# A minibinder at the surface of a HAD family phosphatase

The starting design is a helical minibinder of 65 residues, modelled against a HAD family phosphatase from Bacteroidales. The target sequence may be a single domain of that protein.

Target: MDTTIAALFDLDGVIIDTEPQYSIFWDKTGAEYLHDTDHFGMKIKGNTLRQIFDLFFAGHEDWQQQIASDLLKWEKSMRFDLIPGILEFLKALRDNHIRTAIVTSSDNEKLDSLWQAHPELKGYFDTIISADDITRSKPDPEGYLLAARRLGVKPEKAFVFEDSRAGLQAGRAGGMTVVGVATTLSADEITPLADRVINDFTGISPQEILV

Starting design: MRKYFTLKDVFNFFLARGLADHASKVAAMSGKDKELTIEEVLEILKEKGFSDKAIESVKEYLESQ

The two are predicted to dock like this:
Amino acid sequence: MDTTIAALFDLDGVIIDTEPQYSIFWDKTGAEYLHDTDHFGMKIKGNTLRQIFDLFFAGHEDWQQQIASDLLKWEKSMRFDLIPGILEFLKALRDNHIRTAIVTSSDNEKLDSLWQAHPELKGYFDTIISADDITRSKPDPEGYLLAARRLGVKPEKAFVFEDSRAGLQAGRAGGMTVVGVATTLSADEITPLADRVINDFTGISPQEILV
Amino acid sequence: MRKYFTLKDVFNFFLARGLADHASKVAAMSGKDKELTIEEVLEILKEKGFSDKAIESVKEYLESQ
């Protein structure tokens, strides 16, 4: 039996159901700055903040700074509802002695808020890689490679769970198997970027997905 | 070698690295156009609770400018 398998999880859109709340923020932002009342949140889905600023707010550094400040405020008011089935899946991973990590663009302050909201959640992860642990974010593989190294697991034995283009690319660039979670992008949009696709963790067993 | 920087320089550094949470924390600060020495920038980041790793990365970047 290969006991060196790892499951590496993105946070937003994979563990916690935050993408609908971010979509509301971006709808409001598109309307305010661009006069775009046609679902701006959908237009930016799957993009990093830098990508959004480059695509839609180029040349408006003052807007970019105000938007980033408002985003921080928005995040402090967000709920940390769990993605369906995630706790059952994490328990199954533990029962099967599969090593686990979070790899997130969030900083330690946001993670501390998460642990307060879900005190039991942190204990399911053998290591946590936050923005405070890296020098470059997704799509750079640094975070996923650091997680695998801390877990003592080779990249080819690691499975990345991601909902974003940048995150799926990061896992692929790290030489890992990428499982797309269709919570941000549609399953059709994820399929060309991932080795496997799931809608959420409801009814998913480690034996089905970690092959 | 550049002696003075602004918090906008720090915002852009974090944004370019894809560190959106760090960039957003800087964007929420006042006085972003004020000219600061490297040491003043680092002290502000310490006061605002940035990690040692984040502060060192900013220091290395600003020193290279």
């Amino acid at each position: 039996m290969d006991t060196t398998i790892a499951a590496l999880f993105d946070l937003d859109g994979v563990i916690i159901d935050t993408e609908p709340q971010y979509s509301i923020f971006w709808d409001k932002t598109g309307a305010e700055y661009l006069h775009d009342t046609d679902h701006f949140g959908m237009k930016i889905k799957g993009n990093t903040l830098r990508q959004i600023f480059d695509l839609f707010f180029a040349g408006h550094e003052d807007w970019q700074q105000q938007i980033a400040s408002d985003l921080l405020k928005w995040e402090k008011s967000m709920r940390f509802d769990l993605i369906p089935g995630i706790l059952e899946f994490l328990k199954a991973l533990r029962d099967n002695h599969i090593r686990t990590a979070i790899v997130t663009s969030s900083d330690n302050e946001k993670l501390d808020s998460l642990w307060q909201a879900h005190p039991e959640l942190k204990g399911y992860f053998d290591t946590i890689i936050s923005a405070d642990d890296i020098t470059r974010s997704k799509p750079d593989p640094e975070g996923y490679l650091l997680a695998a190294r801390r877990l003592g697991v080779k990249p080819e034995k690691a499975f990345v769970f991601e909902d974003s283009r940048a995150g799926l690319q990061a896992g692929r660039a790290g030489g890992m198997t990428v499982v797309g979670v269709a919570t941000t992008l549609s399953a059709d949009e994820i399929t060309p970027l991932a080795d496997r696709v799931i809608n959420d963790f409801t009814g998913i067993s480690p034996q089905e997905i970690l092959v | 070698m550049r002696k003075y920087f602004t918090l906008k320089d720090v915002f852009n550094f974090f944004l370019a690295r894809g560190l959106a949470d760090h960039a957003s924390k800087v964007a929420a600060m006042s006085g972003k156009d004020k000219e600061l020495t490297i040491e003043e920038v680092l002290e502000i980041l310490k006061e605002k609770g940035f990690s040692d790793k984040a502060i060192e990365s900013v220091k290395e970047y600003l020193e290279s400018q």

Every structure and binding outcome here comes from computation, not from experiment.

The binder's first two helices lie against a helical face of the target that includes L49, R50, F53, Q65, A68 and L72. Helix 2 also reaches target D107 and E109. The turn between these helices, together with binder S51 and K53, meets the target segment from A131 to S137. Each trial mutates the baseline, the best design so far, which is initially the starting design.

## Helix 2 and the helix 4 contact

Trial 1 makes A27S, and the modelled interaction gets weaker. In helix 2, the binder's alanine rests against target Q65, A68 and S69. Serine adds a hydrogen bond to the S69 backbone but loses A68, and binder F11 loses target Q64. The new bond probably does not repay the cost of putting a hydroxyl in a snug site.

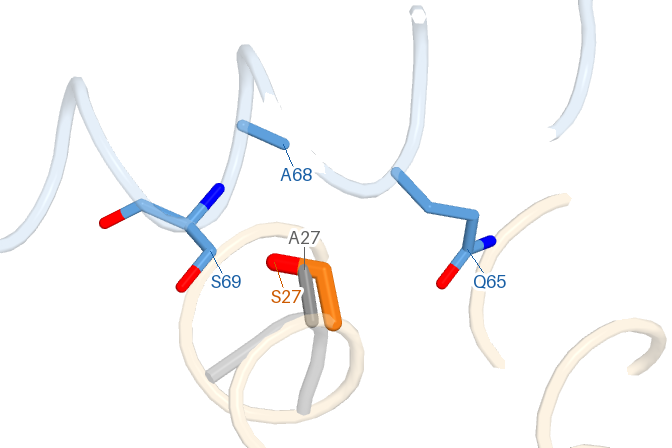
A27S beside target Q65, A68 and S69, with the old side chain gray, the new one orange and target residues blue. Only one of the repeated predictions is pictured each time, with dashes for its possible hydrogen bonds; the text counts only contacts that most of the models share.

With K53E in trial 2, predicted affinity decreases. The helix 4 lysine lies along target D133, I134 and T135, whereas glutamate only grazes D132 and T135. A shorter, negative side chain seems poorly suited to a surface bearing aspartates.

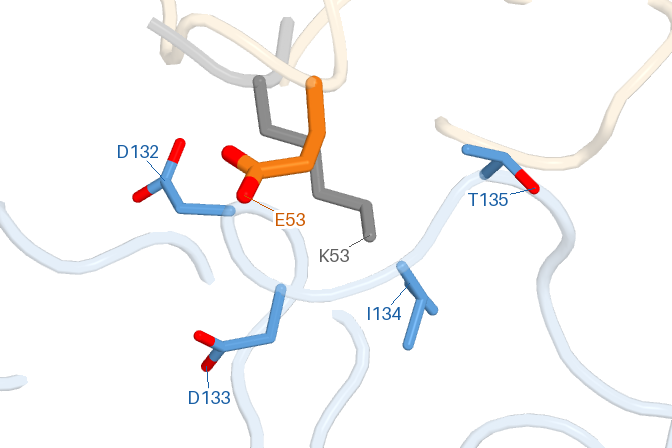
K53E with target D132, D133, I134 and T135.

Trial 3 pairs K25L with A28K, and the modelled interaction gets much weaker. Both new helix 2 side chains touch target L72. However, leucine gives up the salt bridges to target D107 and E109, and the new lysine sits near the like charge of target K76. Lost attraction, added repulsion or both could be responsible.

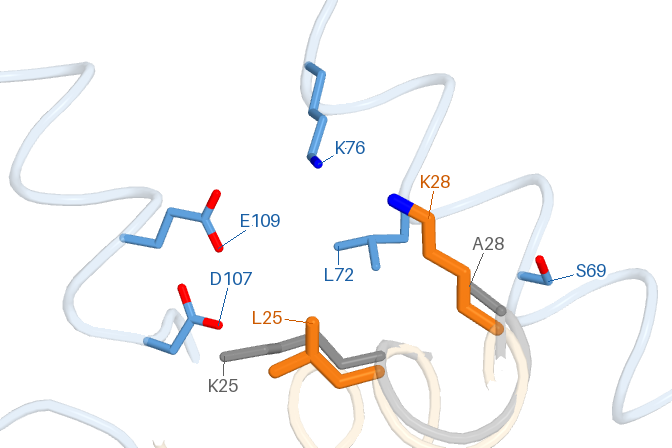
K25L and A28K with target S69, L72, K76, D107 and E109.

## Helix 1, the loops and helix 4

Trial 4 combines N12Y and K53L, and predicted affinity increases. In helix 1, the asparagine's hydrogen bond to target E61 gives way to a tyrosine that lies against E61 and hydrogen-bonds to target Q64, although binder F11 loses its Q64 contact. Leucine keeps the lysine's contacts with target D133, I134 and T135, suggesting that these need no positive charge. The gain cannot be assigned to either mutation alone, and both enter the baseline.

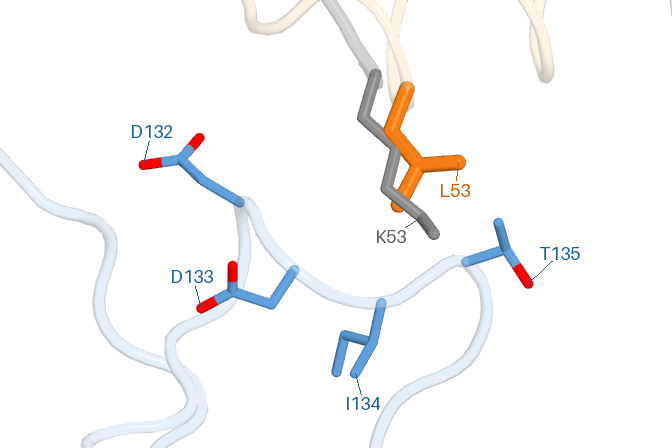
K53L with target D132, D133, I134 and T135.

K8E and G18S, in trial 5, weaken the modelled interaction. In this baseline, binder K8 on helix 1 forms a salt bridge with target D62, which glutamate loses while still touching target Q65. In the turn, serine trades glycine's backbone hydrogen bond to target S137 for a bond to the target K138 backbone. Binder R17 and H22 also lose hydrogen bonds to the target backbone. Either the charge reversal or a disturbed turn may outweigh the contacts gained elsewhere.

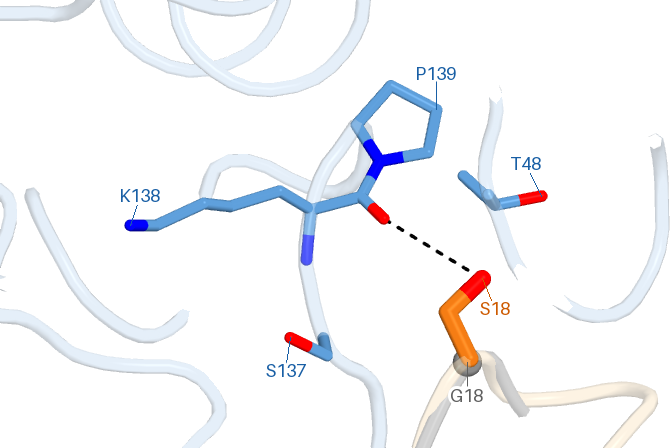
G18S with target T48, S137, K138 and P139.

Trial 6 introduces L15Q and S51N, and predicted affinity decreases sharply. In the baseline, binder L15 on helix 1 nestles against target L49, R50 and F53, while binder S51, in a loop, touches target D132. The mutant cannot be placed reliably, so its contacts are unknown. A polar amide on that largely hydrophobic patch is a plausible cause, but S51N may contribute.

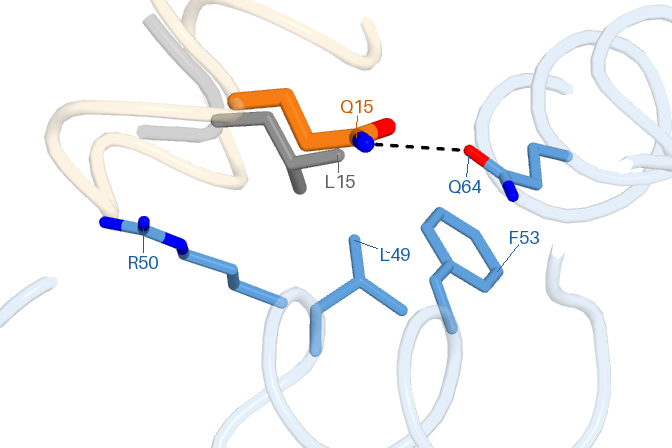
L15Q with target L49, R50, F53 and Q64.

After L19E and L53M in trial 7, the modelled interaction is weaker. Binder L19 in the turn covers target I134, T135 and S137, but glutamate leaves I134 and merely brushes the others. Methionine keeps target I134 and T135 while losing D133. Binder R17 also loses its backbone bond to target S137. Poorer packing along this segment is a likely explanation, though the mutations are not separated.

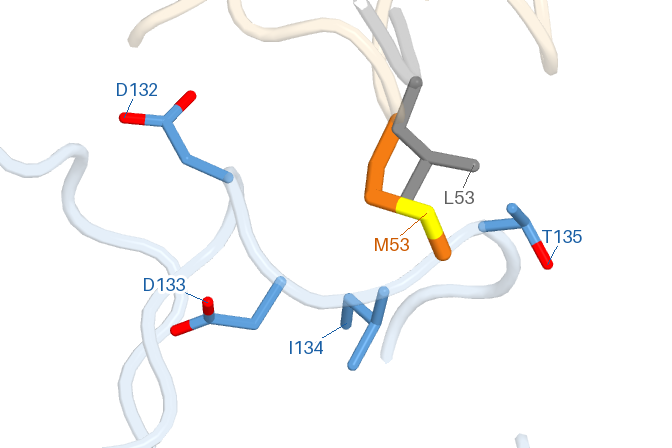
L53M with target D132, D133, I134 and T135.

## Polar positions on helices 1 and 2

Trial 8, K25R, leaves predicted affinity about the same. Arginine reproduces the lysine's contact with target L72 and its salt bridge to target D107, so either positive side chain appears to serve. The baseline keeps lysine.

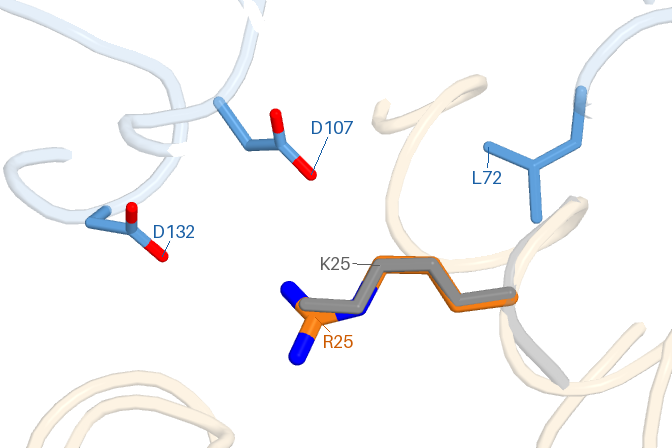
K25R with target L72, D107 and D132.

A16D follows in trial 9, with little change in the modelled interaction. The helix 1 alanine hardly reaches target R50, whereas aspartate forms a salt bridge with it. Meanwhile, binder R17 loses its hydrogen bond to the target T135 backbone. These effects may cancel, or the bridge may add little in competition with water. The mutation is not kept.

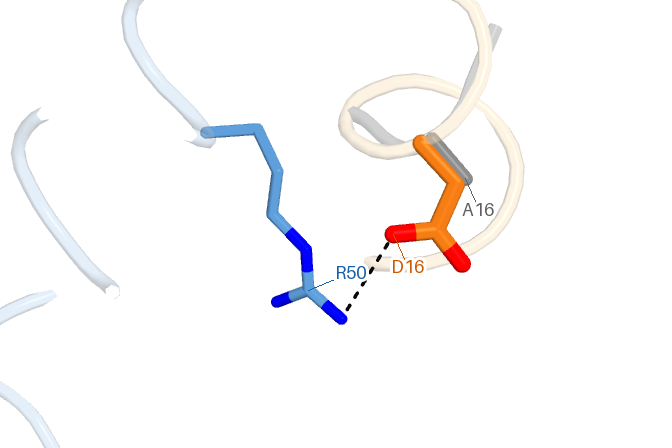
A16D with target R50.

Trial 10 makes R17Y and S24I, and predicted affinity holds roughly steady. At the end of helix 1, tyrosine removes a like-charge pairing with target R136 and preserves the backbone bond to target S137, but loses the bond to T135. In helix 2, isoleucine exchanges serine's hydrogen bond to the target A68 backbone for wider nonpolar contact with A68, L71 and L72. The mutations could each be neutral or could offset one another, and neither is carried forward.

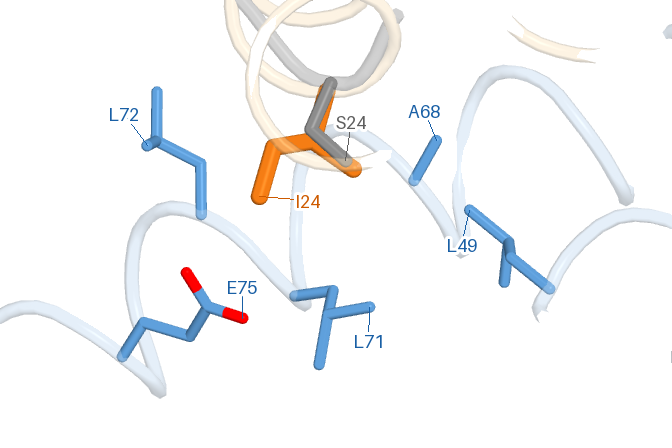
S24I with target L49, A68, L71, L72 and E75.

In trial 11, D21N makes no clear difference to the modelled interaction. The helix 2 aspartate sits near the negative charges of target E75 and D107, yet touches target S106 and hydrogen-bonds to the D107 backbone. Asparagine removes the charge but loses that bond and the S106 contact, perhaps an even trade. Aspartate stays.

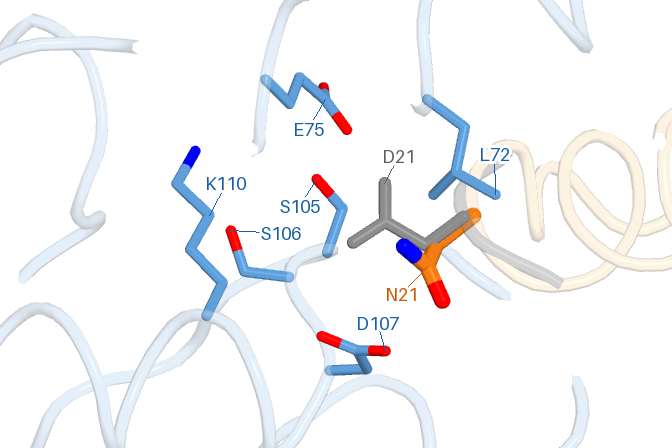
D21N with target L72, E75, S105, S106, D107 and K110.

Trial 12 tries D21S, and predicted affinity is essentially unchanged. Serine still touches target D107 but bonds to the backbone of target S105 instead. The position seems to accept several small polar residues, and the baseline remains that of trial 4.

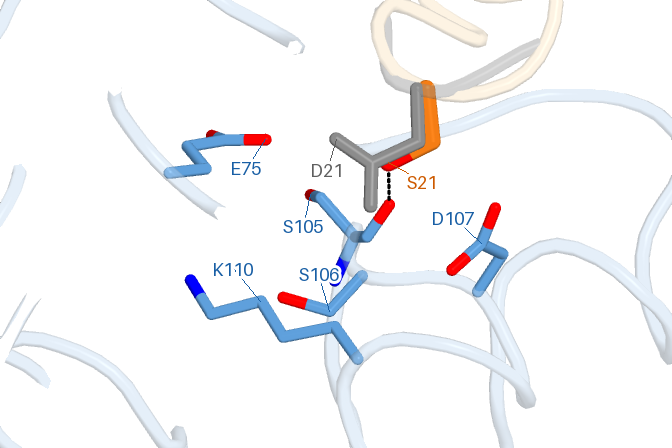
D21S with target E75, S105, S106, D107 and K110.

## The turn and the target's helical face

With G18Q in trial 13, the modelled interaction becomes far weaker. Glycine's backbone bond to target S137 disappears, glutamine finds no consistent partner, and the binder shifts on the target. Binder R17 and H22 lose their bonds to the backbones of target T135 and A131. Glycine can adopt backbone angles that other residues resist, so the turn may depend on it, which would also fit trial 5.

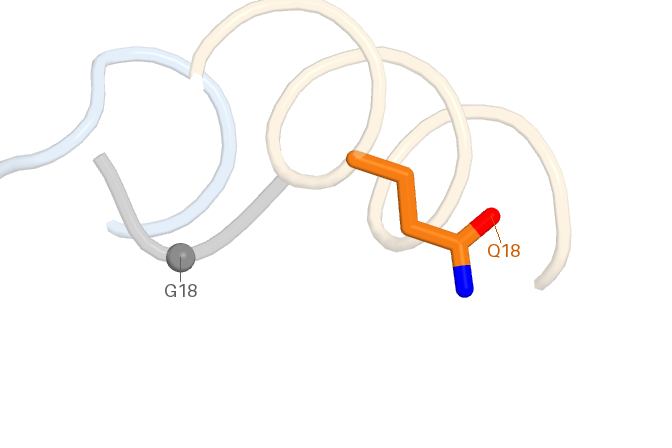
G18Q with the old binder laid onto the new pose and no target residue near enough to draw.

Trial 14 makes S24M, and the modelled interaction gets stronger. Serine's contact is with target A68, including a hydrogen bond to its backbone. Methionine forgoes that bond and stretches across target A68, L71, L72 and E75, probably burying more nonpolar surface. Isoleucine in trial 10 does not pack against E75, so length and flexibility may matter, although R17Y clouds that comparison. S24M joins the baseline.

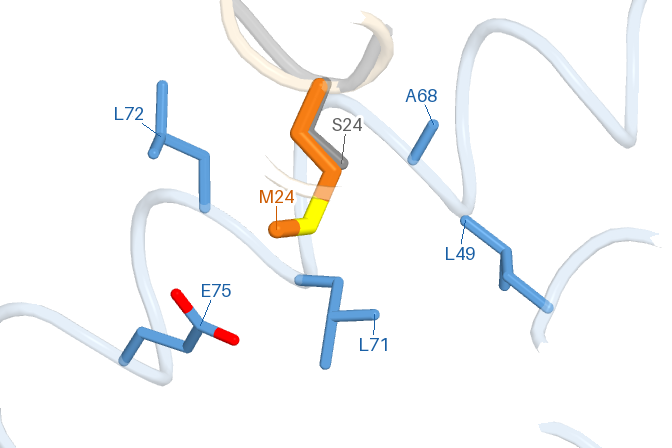
S24M with target L49, A68, L71, L72 and E75.

L15A, in trial 15, brings a large decrease in predicted affinity. Leucine spans target L49, R50 and F53, while alanine only skims R50. Binder R17 also loses contacts with target T135 and R136. This single mutation isolates the leucine's importance and, together with trial 6, suggests that the patch needs nonpolar bulk.

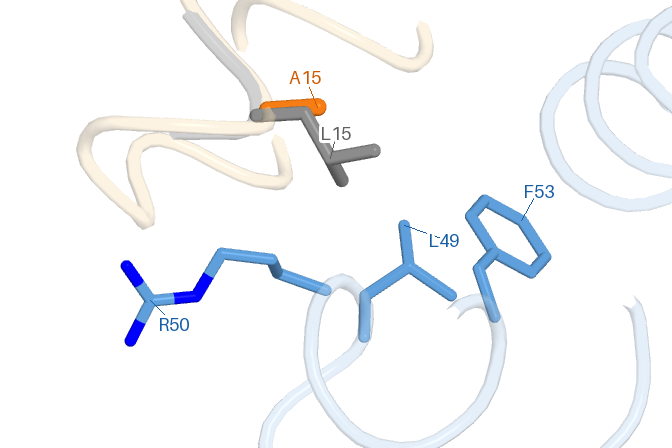
L15A with target L49, R50 and F53.

Trial 16 combines K8S and A27P, and the modelled interaction gets much weaker. Serine hydrogen-bonds to target Q65, where lysine rests against it. Proline keeps none of the alanine's steady contacts with target Q65, A68 and S69, and binder K32 loses Q65 too. Lacking a backbone amide hydrogen, proline may distort helix 2, but a contribution from K8S cannot be excluded.

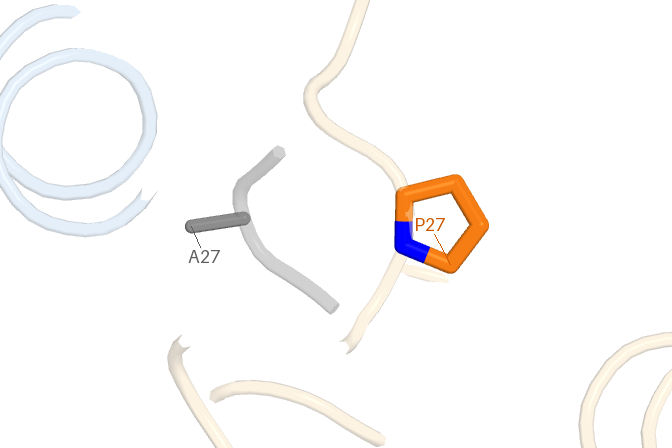
A27P with the old binder laid onto the new pose and no target residue near enough to draw.

## The interface as a whole

The best design is the baseline from trial 14. It carries N12Y, S24M and K53L, and its predicted affinity is higher than that of the starting design.

Final design: MRKYFTLKDVFYFFLARGLADHAMKVAAMSGKDKELTIEEVLEILKEKGFSDLAIESVKEYLESQ

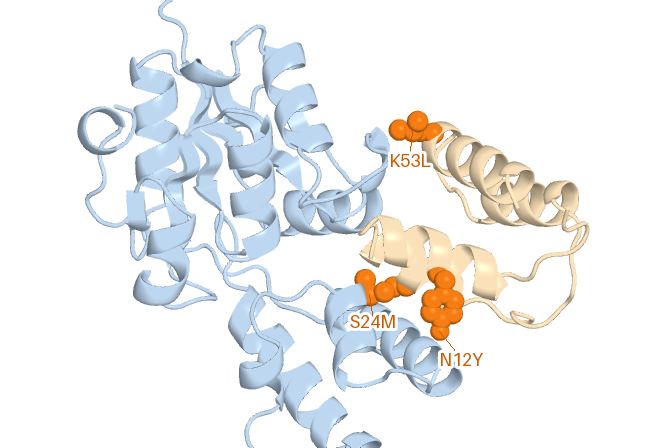
The final complex, with the target pale blue, the binder pale orange and the side chains changed by N12Y, S24M and K53L as orange spheres.

On the target's helical face, the predictions favor nonpolar side chains sized to their sites: leucine at binder position 15 against target L49, R50 and F53, methionine at 24 reaching from target A68 to E75, and a small alanine at 27. They favor binder Y12 and L53 as a pair, and glycine at 18 beside target S137. Paired mutations give more tentative support to binder L19 near target I134 and to a positive residue at binder position 25 facing target D107. Binder positions 16 and 21 tolerate the small polar residues tried.

The predictions argue against shrinking binder L15, giving G18 a bulky side chain, or placing serine at 27 or glutamate at 53. Proline at 27 is suspect as well. On this target they reward well-fitted packing and an undisturbed turn more reliably than an extra hydrogen bond or salt bridge.